The target here is a bacterial thioesterase, an enzyme of the family that cleaves thioester bonds, and the binder is a 91-residue minibinder. Everything below, structures and outcomes alike, was computed; nothing was measured, so whether any of these designs binds is unknown.

Target sequence: MSQRAPVIYTTKIKPEWLDYNNHMNVAYYVLIFDEAGVQLVADLGLSEEVTKETNISWMVLENHITYNNEVVLDQPVEVRCQLLDYDSKRLHLYFEMYGADEEGGEYLASTLEQMAMCVDLNLRKACEFPALVATNIEQMAEEQKVLEKPVNIGRTIGIRRK
Starting binder: DVSMRPPRGWRPSITRRRLADGRVRIDVVLRKGDAVVEVSFDADLPPPLREVASDAVASIGPERVPAKYALLRLKSGKLLLAIRLKRPLAN

Predicted structure:
């Protein structure tokens, strides 16, 4: 039973993201992932409206990114997200960016392993997720407990020698 | 005025009625194809605190499933709702 993390964000590769060699700058991979992260936390209930009302937001603490394939102009990009772990203040997330080639074939463009934290903007420090958000996180974890963990999480950057 | 972001692919329907004791019965129906999950709880509306979380009961056909709800009250009076079951919704 092979199941996949759900698609949480879609976009299309824009011409201004590519140079004259059809290469996308690494910053735009991060931009797409950041947009996906904003969508994810909004779906969990930490929307702009909730942040304005509560002064509670979220902050990215760590990213580990791999760049696996080049992207294709004007083709759709889908970002899938798996919840790896969480506590009352933090999310440990794994995002996968999938592109489509000119024939519509799917390929893995990039991965992001992320640690994010709930923050109180007034106190400028970590805080617990609001109960609304925590309830949604718990349901996400329950839905996803059948997913296998990705094989490449927890890797450090280094030259692999035999 | 109660709303929720449903799980992906599920469509929510939320109804409410006032009970004789003055509390409000909230009934949530989540639908995805032929799958139906019903969640019910009674609440004081407006809630006494900005955030309220407590137990609820879900029904999947004849099966009763323990559940929880959380409400967040906005200054506008709008109530945001989240529901959790102790099992995946797709089961």

The site on the target is mostly helical. One patch runs through Asp43, Glu49, Val50 and Glu53, and another from Ala131 and Leu132 through Thr135 and Gln139 to Glu142 and Glu143, with loop residues Gln3, Pro6 and Pro130 alongside. It is a greasy strip with many acids around it. The binder met it with strands 4, 5 and 6 and a few loop residues. Each mutant below was built on the incumbent, the best design up to that point.

The first mutant combined R8K and P88E, both in binder loops. Arg8 hydrogen-bonded to the backbone of the target's Val7 and packed against it, while Pro88 packed on target Glu142 and Glu143. The pair was predicted to be deleterious, and the incumbent stayed. Lys8 kept only a faint touch on Val7, Glu88 reached only Glu143, and the neighboring Leu89 lost its contacts with Glu143. Placing a negative charge beside two target acids probably hurt, though the two mutations weren't separated.

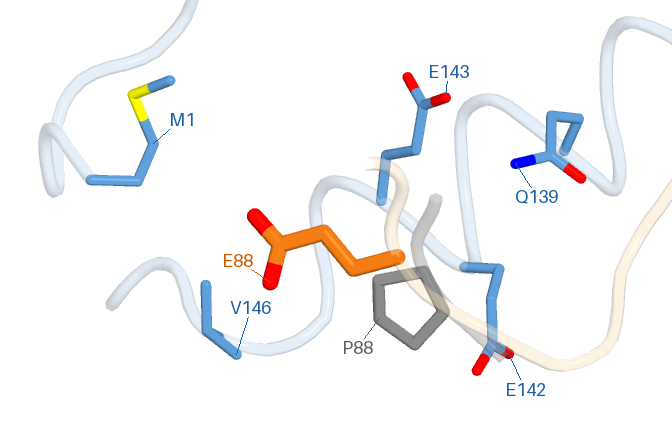
Binder mutation P88E, old side chain gray and new one orange, with target residues Glu142 and Glu143 among those in blue. Here and below, any dashes link polar atoms that lie close in one sampled model; some don't hold up in repeat predictions, and the text doesn't count them.

Next came R5T, in a binder loop. Arg5 hydrogen-bonded to the backbone of target Ala42 and paired its charge with Asp43. The calculation favored the mutation, and Thr5 was carried forward. It kept only packing on Asp43, so the contacts don't explain the gain.

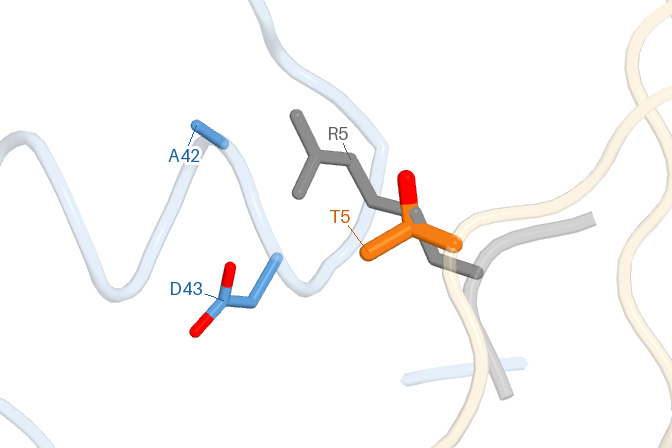
Binder mutation R5T beside target residues Ala42 and Asp43.

R84F changed a strand 6 residue. Arg84 packed on the target's Glu138 and Gln139 and formed salt bridges with Glu138 and Glu142. The modelled interface deteriorated badly, and Arg84 was kept. Phe84 had no placement the model could trust; a bulky, rigid aromatic was probably a poor match for this polar stretch.

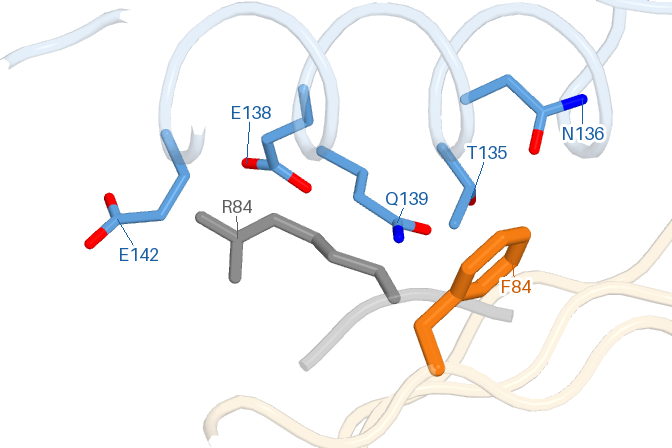
Binder mutation R84F, with target residues Glu138, Gln139 and Glu142 among those drawn.

A70K was on strand 5, where Ala70 packed on target Ala131. By the model, this mutant was far less likely to bind, so it was dropped. No reliable position emerged for Lys70. A long, charged side chain likely suits a close contact with a small nonpolar residue badly.

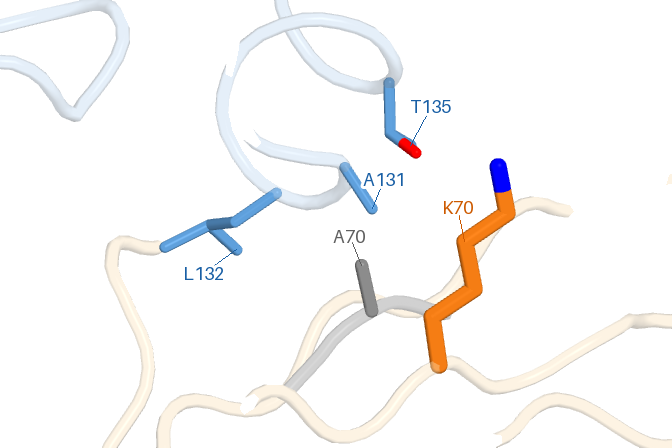
Binder mutation A70K near target residues Ala131, Leu132 and Thr135.

L49R altered a strand 4 residue with no steady contact to the target. It was predicted to be beneficial, and Arg49 joined the incumbent. The new side chain made no lasting contact either; the only recorded gain was binder Arg50 packing on target Thr54. That leaves the improvement largely unexplained.

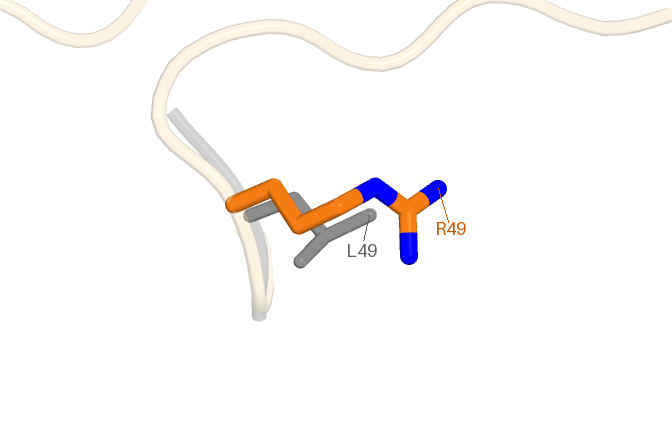
Binder mutation L49R, with no target residue close enough to be drawn.

R84P returned to strand 6, where Arg84 still packed on target Glu138 and Gln139 and paired with Glu142. The calculation strongly disfavored it, and the incumbent stood. Pro84 could not be placed with confidence. Proline fits poorly within a strand, which may be the reason.

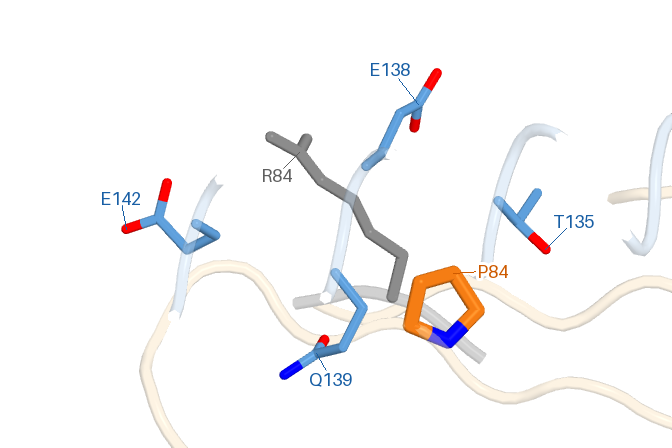
Binder mutation R84P, with target residues Glu138, Gln139 and Glu142 among those drawn.

Another mutant paired L80E with I83L, both on strand 6. Leu80 packed on the target's Leu132, while Ile83 made only light contact with Thr135 and Gln139. The pair was predicted to be severely deleterious and was not kept. Neither new residue had a dependable pose. A charged Glu80 facing greasy Leu132 is a plausible cause, but this mutant alone can't assign the blame.

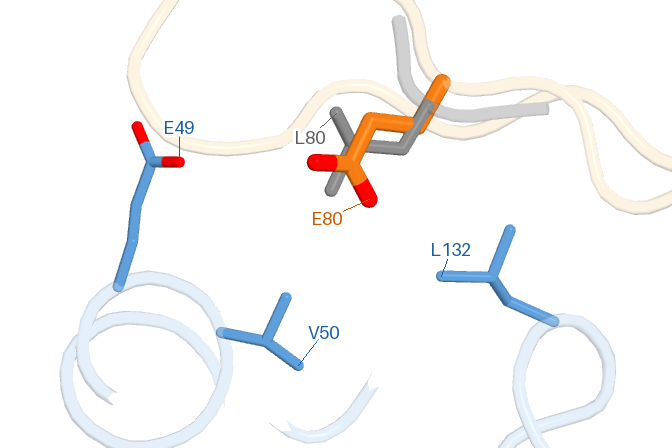
Binder mutation L80E laid onto the earlier design's pose, with target residues Glu49, Val50 and Leu132.

I83L then appeared together with R84A. Ile83 still grazed target Thr135 and Gln139, and Arg84 still packed on Glu138 and Gln139 with a salt bridge to Glu142. The modelled interface improved, and both mutations were carried forward. Ala84 packed on Thr135 and Gln139, and Leu83 also grazed Asn136. Elsewhere, binder Thr5 gained a hydrogen bond to the backbone of target Asp43, Arg49 packed on Glu53, and Arg8 swapped its contacts with Ile8 and Asp43 for packing on Pro6. A small residue at 84 may allow a closer fit, though the two changes were never tested apart.

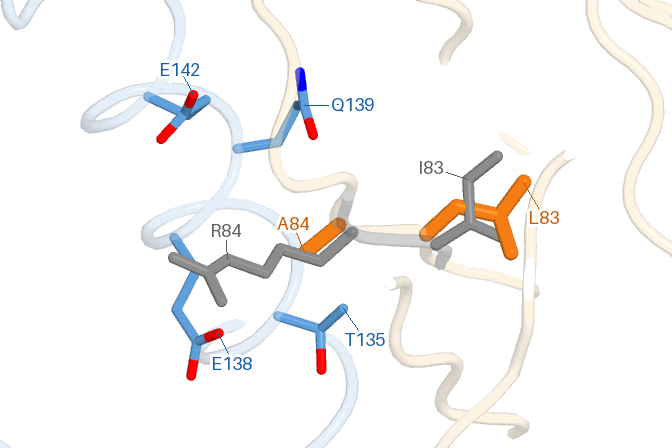
Binder mutations R84A and I83L near target residues Thr135, Glu138, Gln139 and Glu142.

A82I enlarged a strand 6 residue that packed on target Leu132 and Thr135. It was much less likely to bind, by the model, and Ala82 remained. Ile82 had no well-defined pose. Nonpolar character was preserved, so the added bulk is the likelier problem.

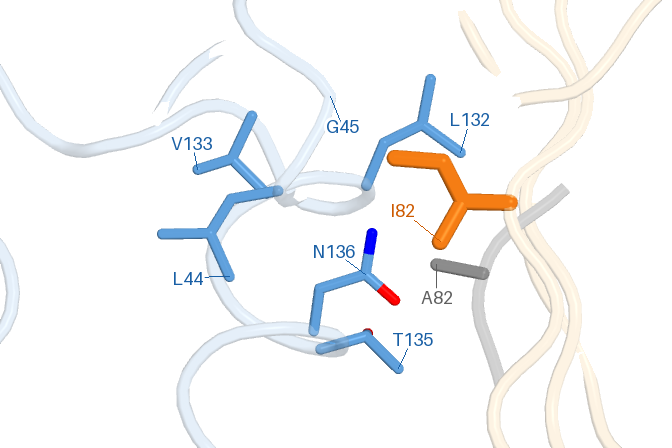
Binder mutation A82I, with target residues Leu132 and Thr135 among those drawn.

L89Y affected a loop residue whose backbone hydrogen-bonded to target Glu143. The prediction was neutral, and Leu89 stayed. Tyr89 kept that bond and added packing on Gln139, but neighboring Ala90 lost its contacts with Glu143, perhaps offsetting the gain.

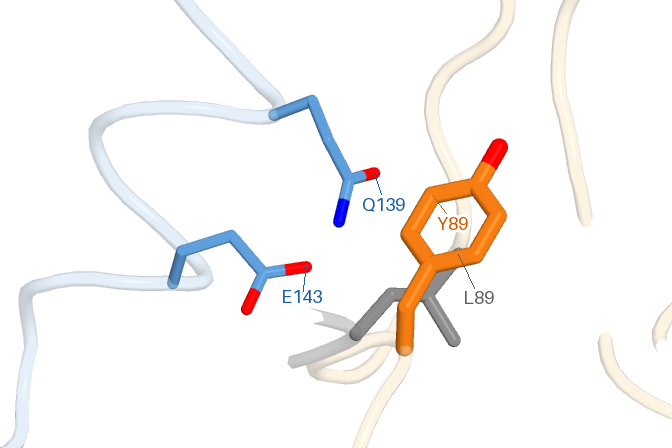
Binder mutation L89Y beside target residues Gln139 and Glu143.

R49I and A82E were tried together. Arg49 now packed on target Glu53, and Ala82 on Leu132 and Thr135. This mutant was strongly disfavored by the calculation and set aside. Neither residue was placed convincingly. Losing a positive charge near Glu53 and putting a negative one against Leu132 could each have contributed.

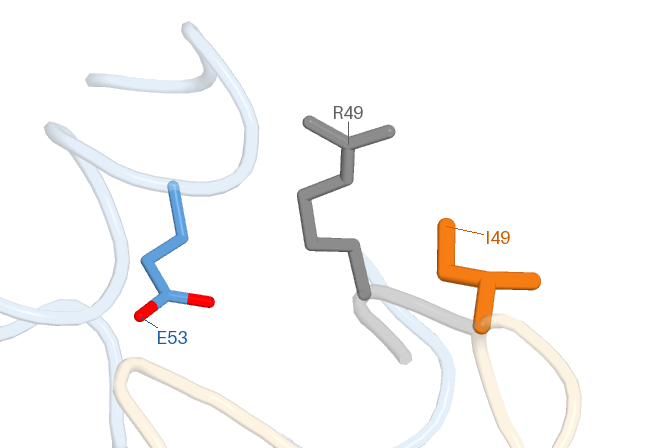
Binder mutation R49I laid onto the earlier design's pose, with target residue Glu53.

L83S came with A84L. Leu83 lightly touched target Thr135, Asn136 and Gln139, while Ala84 packed on Thr135 and Gln139. The modelled interface deteriorated sharply, so the incumbent held. Both new side chains lacked a credible pose. Extra bulk at 84 is one possible reason, but the mutations were not separated.

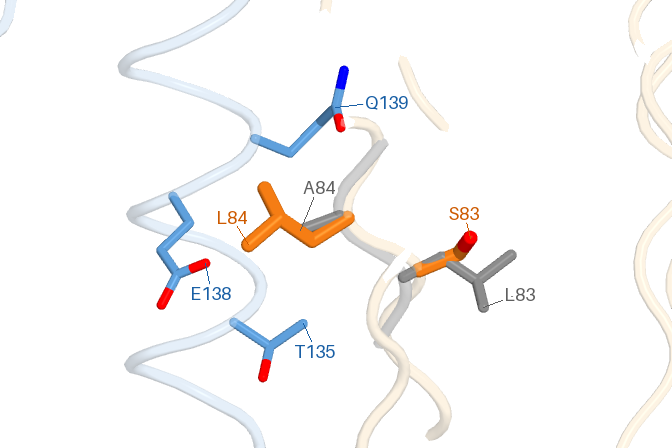
Binder mutations A84L and L83S laid onto the earlier design's pose, with target residues Thr135, Glu138 and Gln139.

K86H replaced a loop lysine that grazed target Glu142. It was predicted to be neutral, and Lys86 was retained. His86 made the same light contact, so little depended on this side chain.

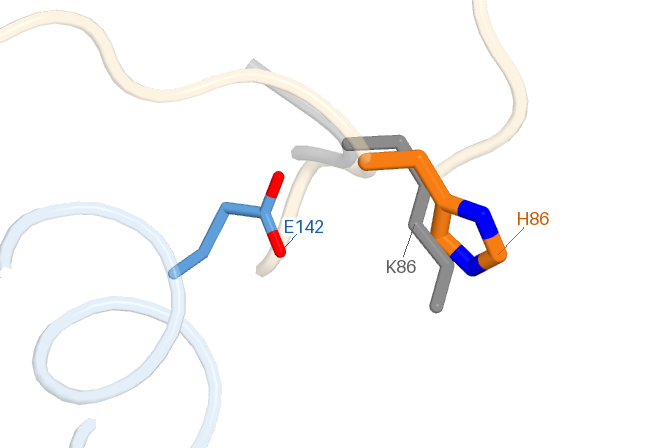
Binder mutation K86H beside target residue Glu142.

E51V changed a strand 4 residue that packed on target Pro130 and Ala131 and hydrogen-bonded to the backbone of Ala131 and Leu132. The prediction was heavily deleterious, and Glu51 stayed. Val51 only brushed Ala131, and contacts by Thr5, Arg8 and Arg49 disappeared as well. Valine's side chain cannot hydrogen-bond, which probably explains much of the loss.

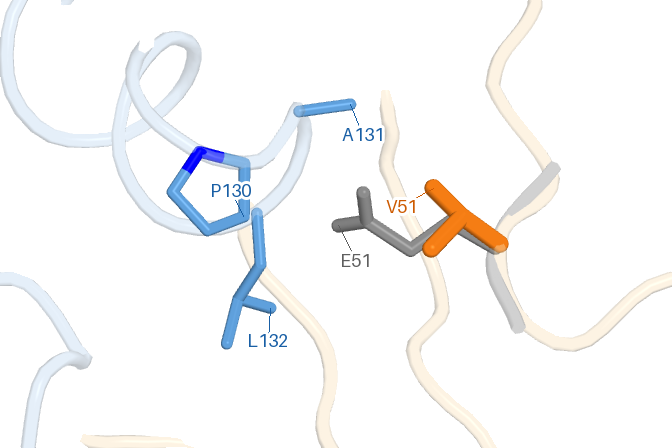
Binder mutation E51V beside target residues Pro130, Ala131 and Leu132.

R49K kept the positive charge at a position where Arg49 packed on target Glu53. The calculation called it neutral, and Arg49 remained. Lys49 touched Glu53 more lightly, and Arg8 lost its packing on Pro6; the retained charge may be why so little changed.

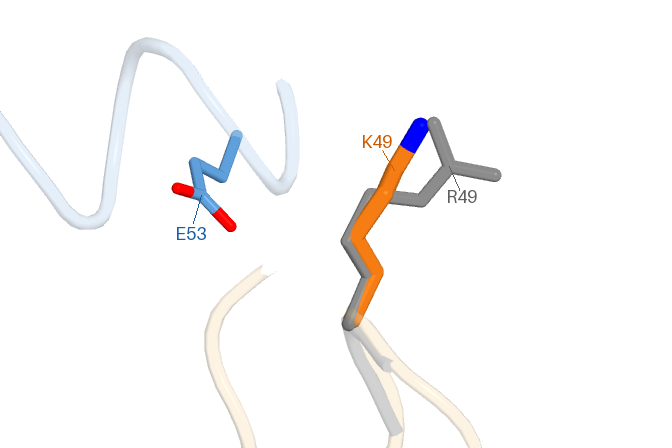
Binder mutation R49K beside target residue Glu53.

The best design overall was therefore the starting binder with R5T, L49R, I83L and R84A, predicted to be far better than the start.

Final binder: DVSMTPPRGWRPSITRRRLADGRVRIDVVLRKGDAVVEVSFDADLPPPRREVASDAVASIGPERVPAKYALLRLKSGKLLLALALKRPLAN

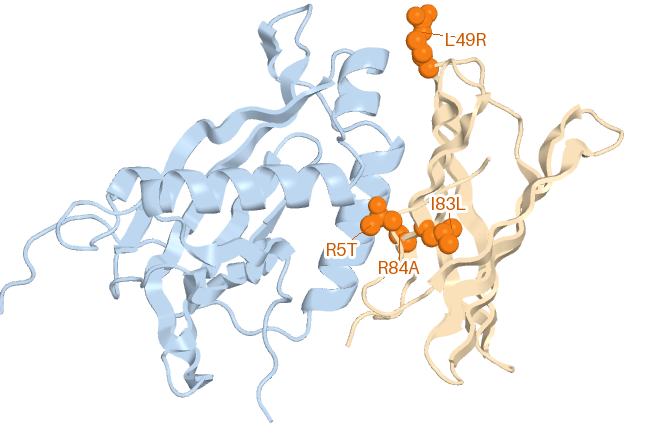
The whole final complex, target pale blue and binder pale orange, with side chains that differ from the start as orange spheres.

What do the predictions favor against this target? The core of the interface is strands 4 to 6. Small nonpolar residues suit binder positions 70 and 82, against target Ala131, Leu132 and Thr135: lysine failed at 70, and isoleucine alone failed at 82. Leucines at 72 and 80 cover Leu132, and a charge at 80 looks risky, though it was tested only alongside I83L. Position 51 needs a side chain that can hydrogen-bond to the target's backbone, as glutamate does. At 84, alanine looks best, arginine was workable, and phenylalanine and proline were poor; leucine failed too, but in company. At 49, arginine or lysine suits nearby Glu53. Lys78 and Lys68 pair with target Glu49 and Glu138, so positive charge generally fits the acidic rim, yet R5T shows that a salt bridge isn't always worth keeping. Avoid adding acids near Glu142 and Glu143, and expect little from swaps like those tried at 86 and 89.